# Side-chain swaps in a minibinder against a Strongyloides UPF0506 protein

A tryptophan ends the chain of the target, a UPF0506 domain-containing protein from Strongyloides. Its broad ring belongs to a site that also offers basic side chains, cysteines and loops with exposed backbone. The starting design, an 80-residue minibinder, met this site with its third and fourth helices.

Target sequence: MITLFLLASITIVNSKRYCGSQLKNFVAKTCGFAGEPTPCLKNNAENDLDELCCKNSCTINDVKRECCWTKSCLDRCYPGKKYNSGQVW

Starting binder sequence: NNLSEKEKDALGRFILEIFEKVEKGELSLEEGVSAVLSSPAGKIIEEVHNYAAVYIDDPKEDQRFFKFIDAVEEEYEKLQ

The structures and binding effects described here may be plausible, but all were computed and none measured. Each candidate was built from and compared with the best design so far, called the reference.

## Helix 4 and the target's loops

The first candidate carried E73D. Binder E73 lay against target T70 and hydrogen-bonded to T70 and S72, including the backbone of S72. The swap was predicted to be damaging, and no reliable binding pose emerged. Aspartate keeps the charge but is one carbon shorter, so it probably could not reach the same partners.

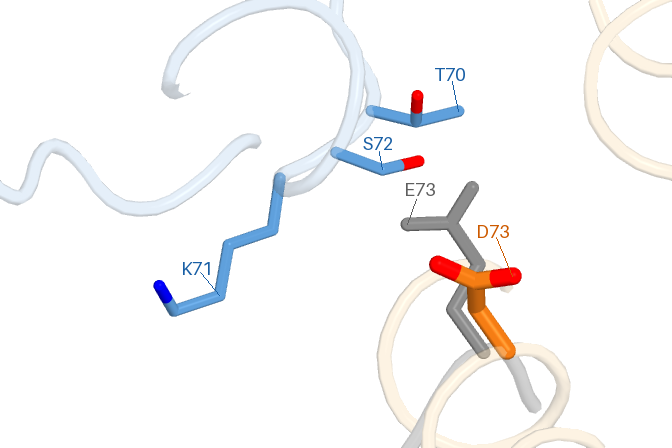
Binder swap E73D near target T70, K71 and S72, with the old side chain gray, the new one orange and target residues blue. Dashes in these pictures mark polar contacts in a single prediction; some don't hold up in repeat predictions, and the text doesn't count them.

Y51E+F66G replaced two binder aromatics: Y51, which rested on target R65, and F66, which touched target W69, S85 and W89. The result was a predicted loss, with the binder's placement uncertain. Removing both rings presumably cost packing surface, though neither swap can be blamed individually.

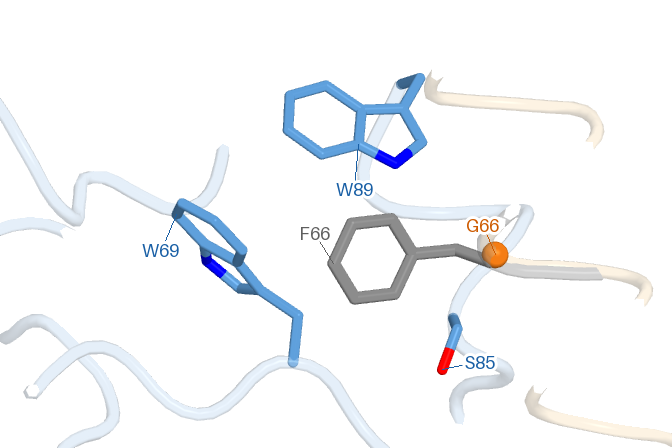
F66G near target W69, S85 and W89, with the variant overlaid on the earlier design's pose.

## The acidic residues of helices 3 and 4

E47D shortened a helix 3 residue whose backbone hydrogen-bonded to target K42. It brought a large predicted gain and became the reference. The bond to K42 persisted, while binder E46 gained contact with target T70, H49 bonded to the backbone of target W69, and N50 touched target K64. The shorter acid may have helped indirectly, by letting its helix settle more closely.

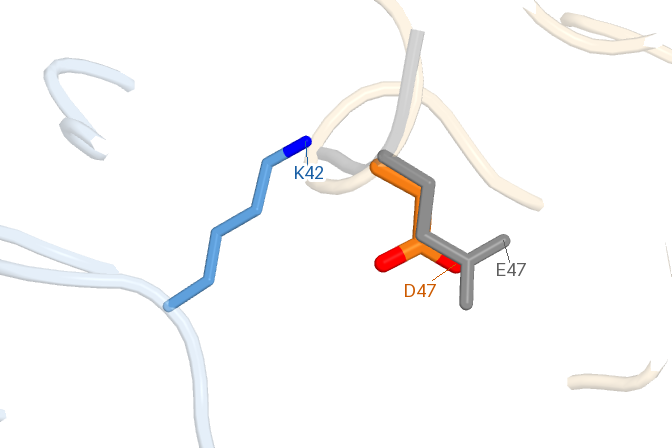
E47D beside target K42.

Next came D62M. Binder D62 had touched target W89 in the starting design but had no consistent partner in the reference. This candidate was predicted to be damaging. Methionine reached W89, but the contacts of binder E46 with target T70 and binder N50 with target K64 disappeared. The local packing may not have repaid the disturbance along helix 3.

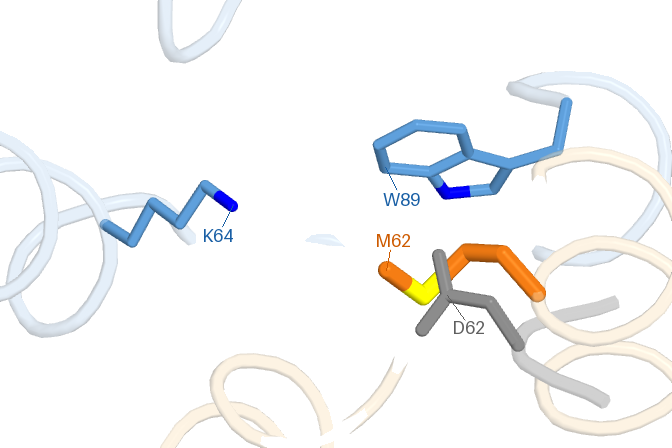
D62M with target K64 and W89.

E77K reversed the charge of a helix 4 residue that made no lasting target contact. The predicted loss was large. K77 only grazed target S72, while binder F66 gained target T70 and binder D70 bonded to the backbone of target K71. Binder E46 lost target T70 and S72, and H49 lost target C68. This suggests a shifted pose, but does not clearly explain so large an effect.

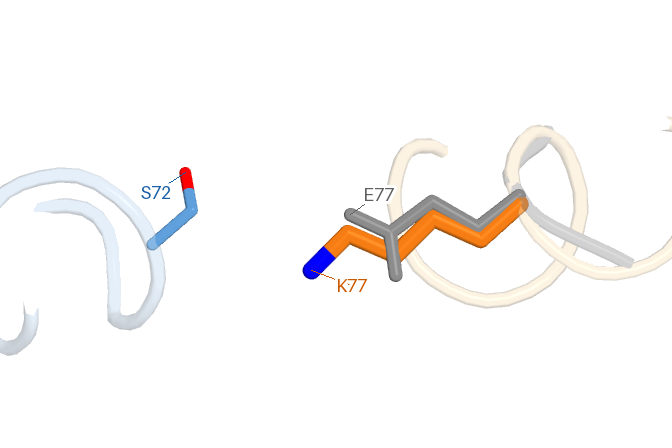
E77K near target S72, with the old binder overlaid on the new pose.

D47G+E73K changed the binder residue whose backbone bonded to target K42, along with the glutamate that engaged target T70, K71 and S72. The pair was predicted to be severely damaging and gave no dependable pose. Lysine cannot accept hydrogen bonds as a carboxylate does, and glycine tends to loosen helices, so either could have contributed.

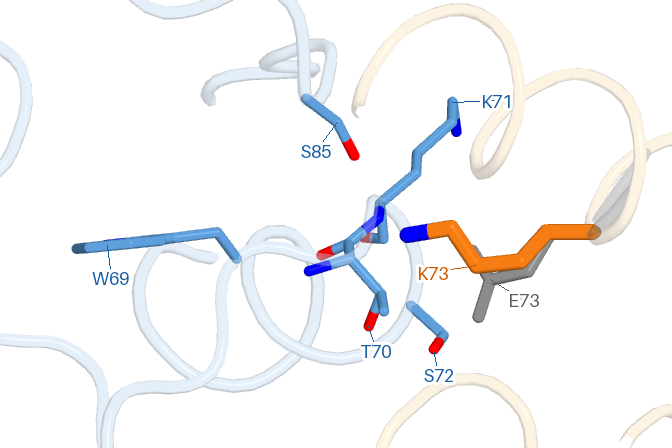
E73K amid target W69, T70, K71, S72 and S85, with the variant superimposed on the earlier design's pose.

In D62S+E73P, the same glutamate facing target T70 through S72 was replaced together with the unengaged binder D62. A large predicted loss followed, and the complex could not be modelled with confidence. Proline removes the carboxylate and interrupts helical hydrogen bonding, which makes it a plausible cause, although serine's share was not separated.

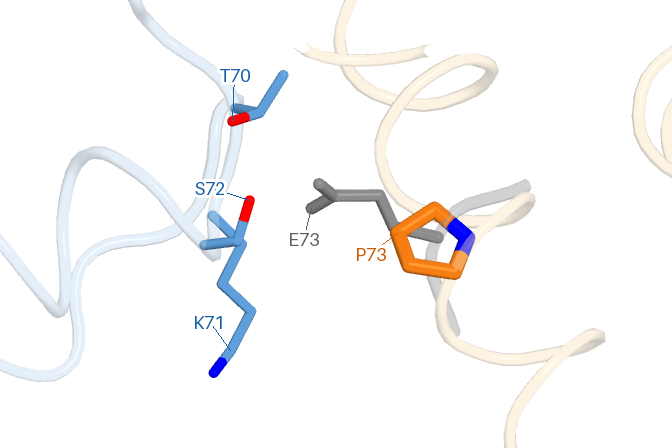
E73P by target T70, K71 and S72, with the variant placed on the earlier design's pose.

D62Q+E77K altered two binder positions that lacked steady partners. The combination was predicted to be advantageous, and both swaps joined D47 in the reference. Q62 lay against target W89, while K77 stayed unengaged. Binder I69 met target T70, and binder D70 touched target K71 and bonded to its backbone.

Because E77K alone had been a predicted loss, glutamine made the difference in that background, but whether K77 added anything remained unknown. Binder E46 and H49 lost the same contacts as with E77K alone, a reminder that lost contacts do not settle an outcome by themselves.

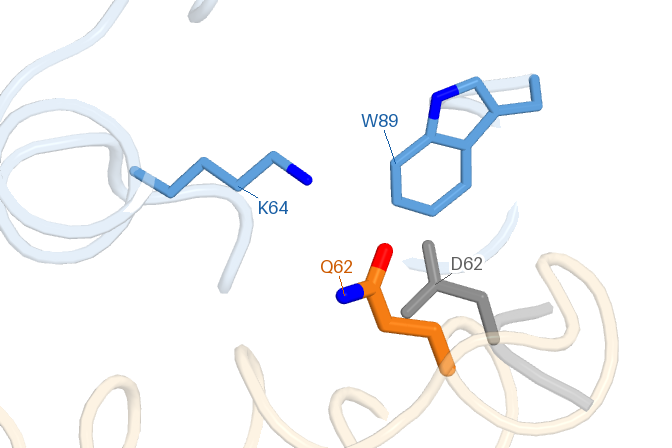
D62Q with target K64 and W89.

## A binder loop and the packing around target W89 and R65

P40E changed a binder loop residue with no regular target contact. It came out as a predicted loss. Glutamate found no partner either, while binder E46 lost target C73 and binder Q63 lost its bond to the backbone of target G86. Proline's rigidity may have helped position the binding helices from a distance.

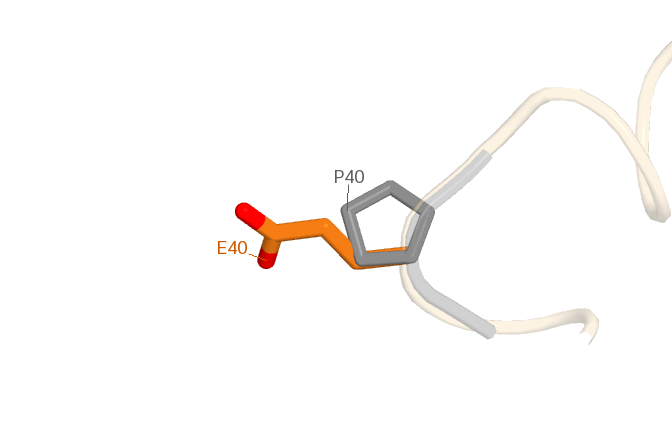
P40E in the binder, with no target residue near enough to draw.

Q62M exchanged the binder amide resting on target W89 for a thioether of similar length. The swap was predicted to be damaging. M62 still touched W89 and binder F66 gained target S85, but binder I69 and D70 lost their packing on target T70 and K71, respectively. As with D62M, methionine seemed to reach the tryptophan at the expense of fit elsewhere.

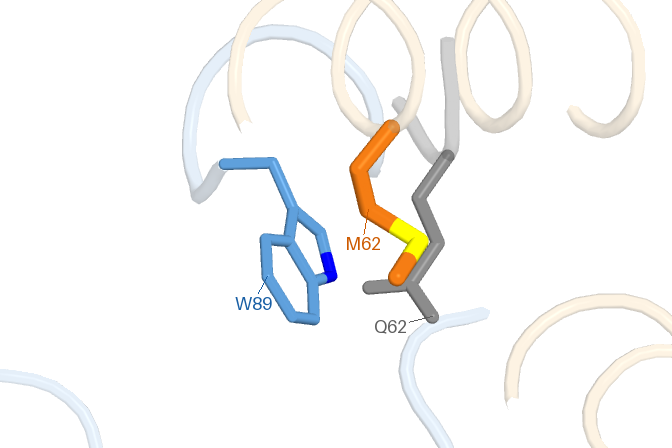
Q62M against target W89.

Y51F removed the hydroxyl from the binder ring lying on target R65. A predicted loss resulted, even though phenylalanine kept that contact. Binder E5 also came close to target D62, pairing two negative charges. That repulsion, or the absence of a polar group near the arginine, might account for the outcome.

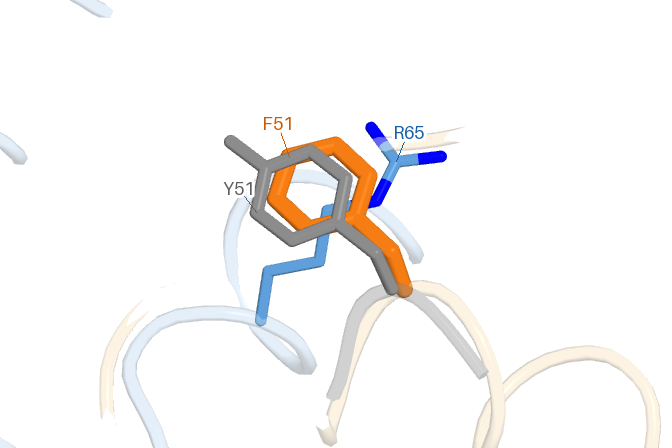
Y51F beside target R65.

With F66M, a flexible chain replaced the binder ring that touched target W69 and W89. This was predicted to be damaging. Methionine retained W69 and picked up target S85 but let go of W89. A flat, rigid ring probably suited the space by the tryptophans better.

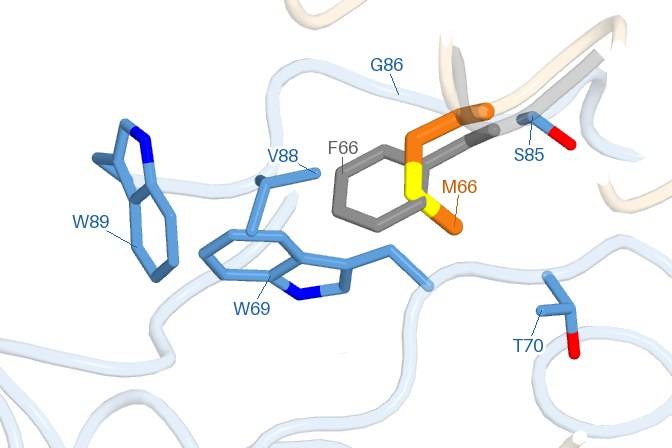
F66M among target W69, T70, S85, G86, V88 and W89.

## Charge near target R76 and along helix 4

E46R reversed the charge of a binder residue that formed a salt bridge with target R76 and leaned on target K42 and C73. The predicted loss was large. Arginine gave up those contacts and sat close to R76, so an attraction had most likely become a repulsion.

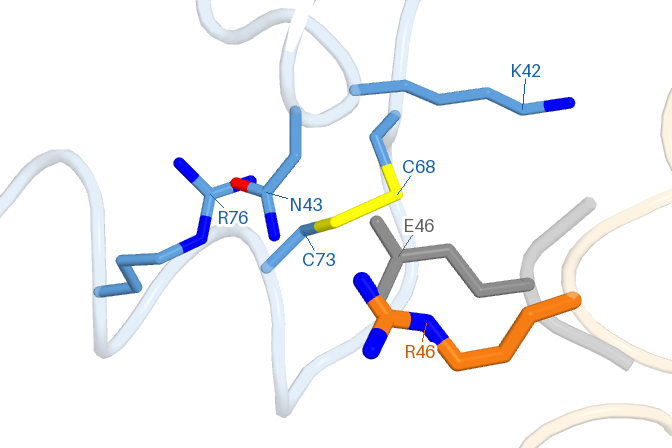
E46R with target K42, N43, C68, C73 and R76.

Q62M+Q63K replaced neighboring binder glutamines, the first touching target W89 and the second touching target G86 and bonding to its backbone. Together they were predicted to be damaging. Both new side chains lay on W89, and the G86 bond was gone. Binder H49 gained target C68, and binder F66 and D70 made new contacts with target S85. However, I69 and D70 lost the same packing as with Q62M alone, so lysine's own effect was unclear.

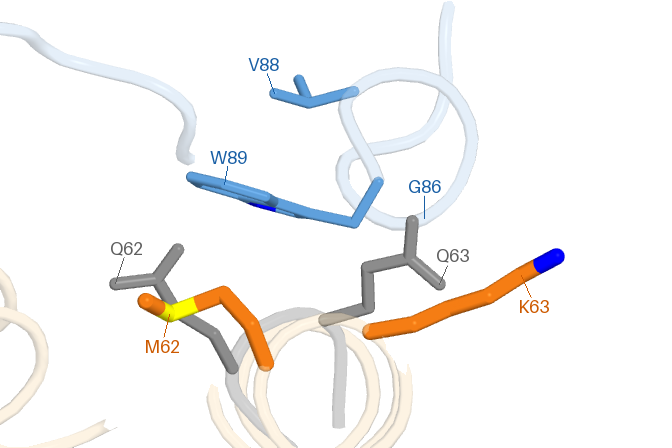
Q62M+Q63K near target G86, V88 and W89.

A71K put lysine at a helix 4 position that had no stable target contact. It yielded a predicted gain and was carried forward in the reference. The binder's new K71 did not engage the target either, so contacts do not explain the result. An effect on overall charge or helix stability is possible.

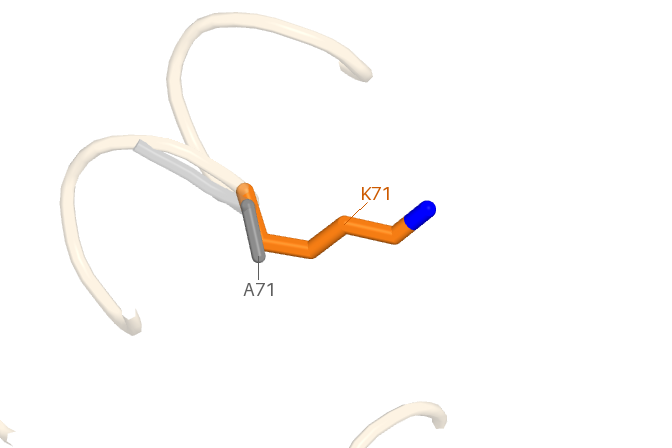
A71K in the binder, with no target residue within drawing range.

## Helix 3 and the target's N61 to T70 stretch

D47P+N50A changed two hydrogen-bonding positions. Binder D47 held target K42 through its own backbone, while N50 bonded to the backbone of target K64 and C67 and touched R65 and W89. The candidate was predicted to be highly damaging, with no trustworthy pose. Proline could have distorted the helix, and alanine lacks the bonding amide, but their effects were not separated.

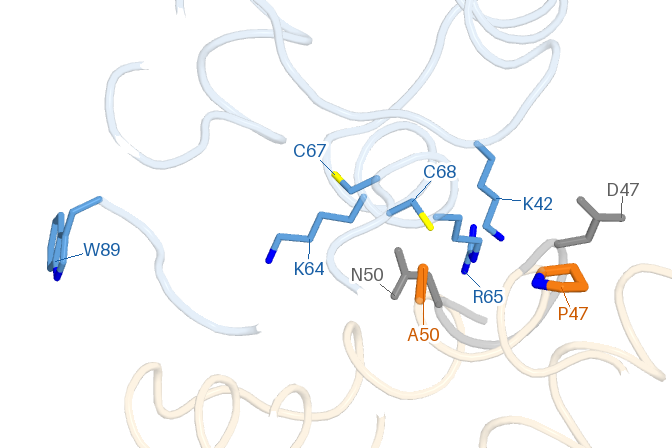
D47P+N50A with target K42, K64, R65, C67, C68 and W89.

H49Y+F66V enlarged the binder residue on target T70 and shrank the one that, in this reference, touched target V88. The outcome was a large predicted loss. Y49 kept T70 and bonded to the backbone of target W69, while V66 touched W69 and T70. Meanwhile, target W89 lost its contact with binder N50 and its backbone bond to binder Q62. A looser hold on the target's tail may have mattered, whichever swap caused it.

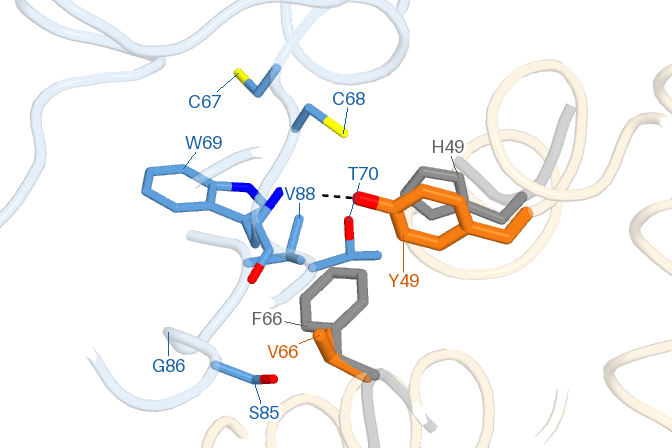
H49Y+F66V with target C67, C68, W69, T70, S85, G86 and V88.

V54A trimmed a binder side chain nestled among target N61, K64, R65 and W89. It was predicted to be strongly damaging, and no convincing pose remained. Valine's two methyl groups probably filled a space between the target's helix and its terminal tryptophan that alanine left open.

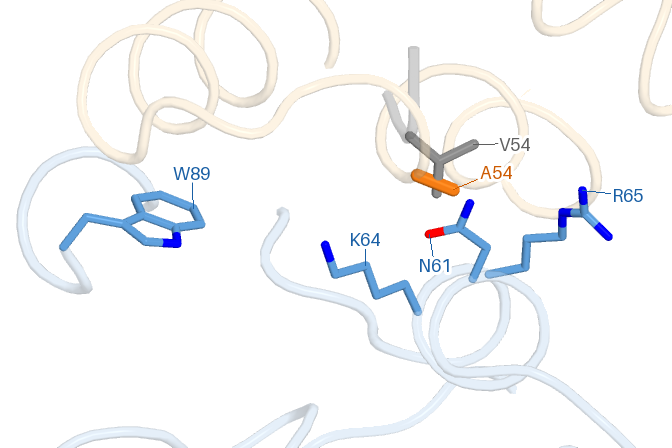
V54A among target N61, K64, R65 and W89.

## The interface as a whole

The best design carried E47D+D62Q+A71K+E77K. It had a confidently modelled interface and represented a large predicted gain over the start.

Final binder sequence: NNLSEKEKDALGRFILEIFEKVEKGELSLEEGVSAVLSSPAGKIIEDVHNYAAVYIDDPKEQQRFFKFIDKVEEEYKKLQ

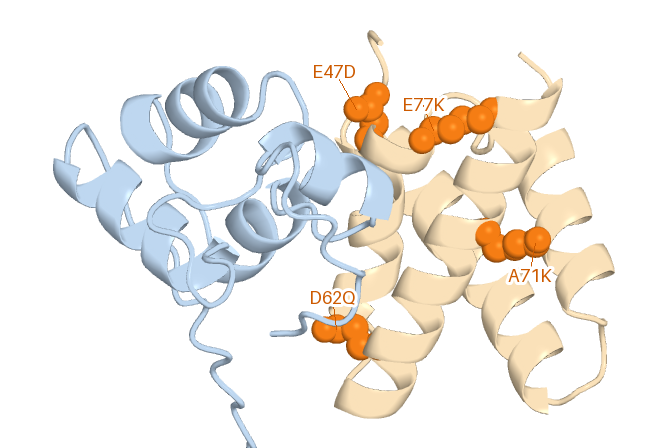
The whole final complex, with the target pale blue, the binder pale orange and side chains that differ from the start as orange spheres.

On binder helix 3, the predictions favored glutamate at 46 opposite target R76, aspartate over glutamate at 47, tyrosine over phenylalanine at 51 against target R65, and the bulk of valine at 54. Binder H49 on target T70 and the N50 amide on the target's backbone also belonged to the favored interface, though neither was changed alone.

On binder helix 4, they favored glutamine over methionine at 62 beside target W89, an aromatic ring at 66, and the full reach of glutamate at 73, although E73 was not among the final model's contacts. Binder Q63, K67 and D70 supplied hydrogen bonds to target G86, S85 and K71. The binder's lysines at 71 and 77 had no clear contact role, and K77 was tolerated only in the company of Q62.

The predictions argued against a positive charge facing target R76, smaller side chains at the packing positions, and replacing the binder's loop proline with glutamate. Candidates that put glycine or proline into the binding helices were also predicted losses, though each carried a second swap. Added contact with target W89 was not enough by itself, and appeared to help only when the rest of the interface fitted well.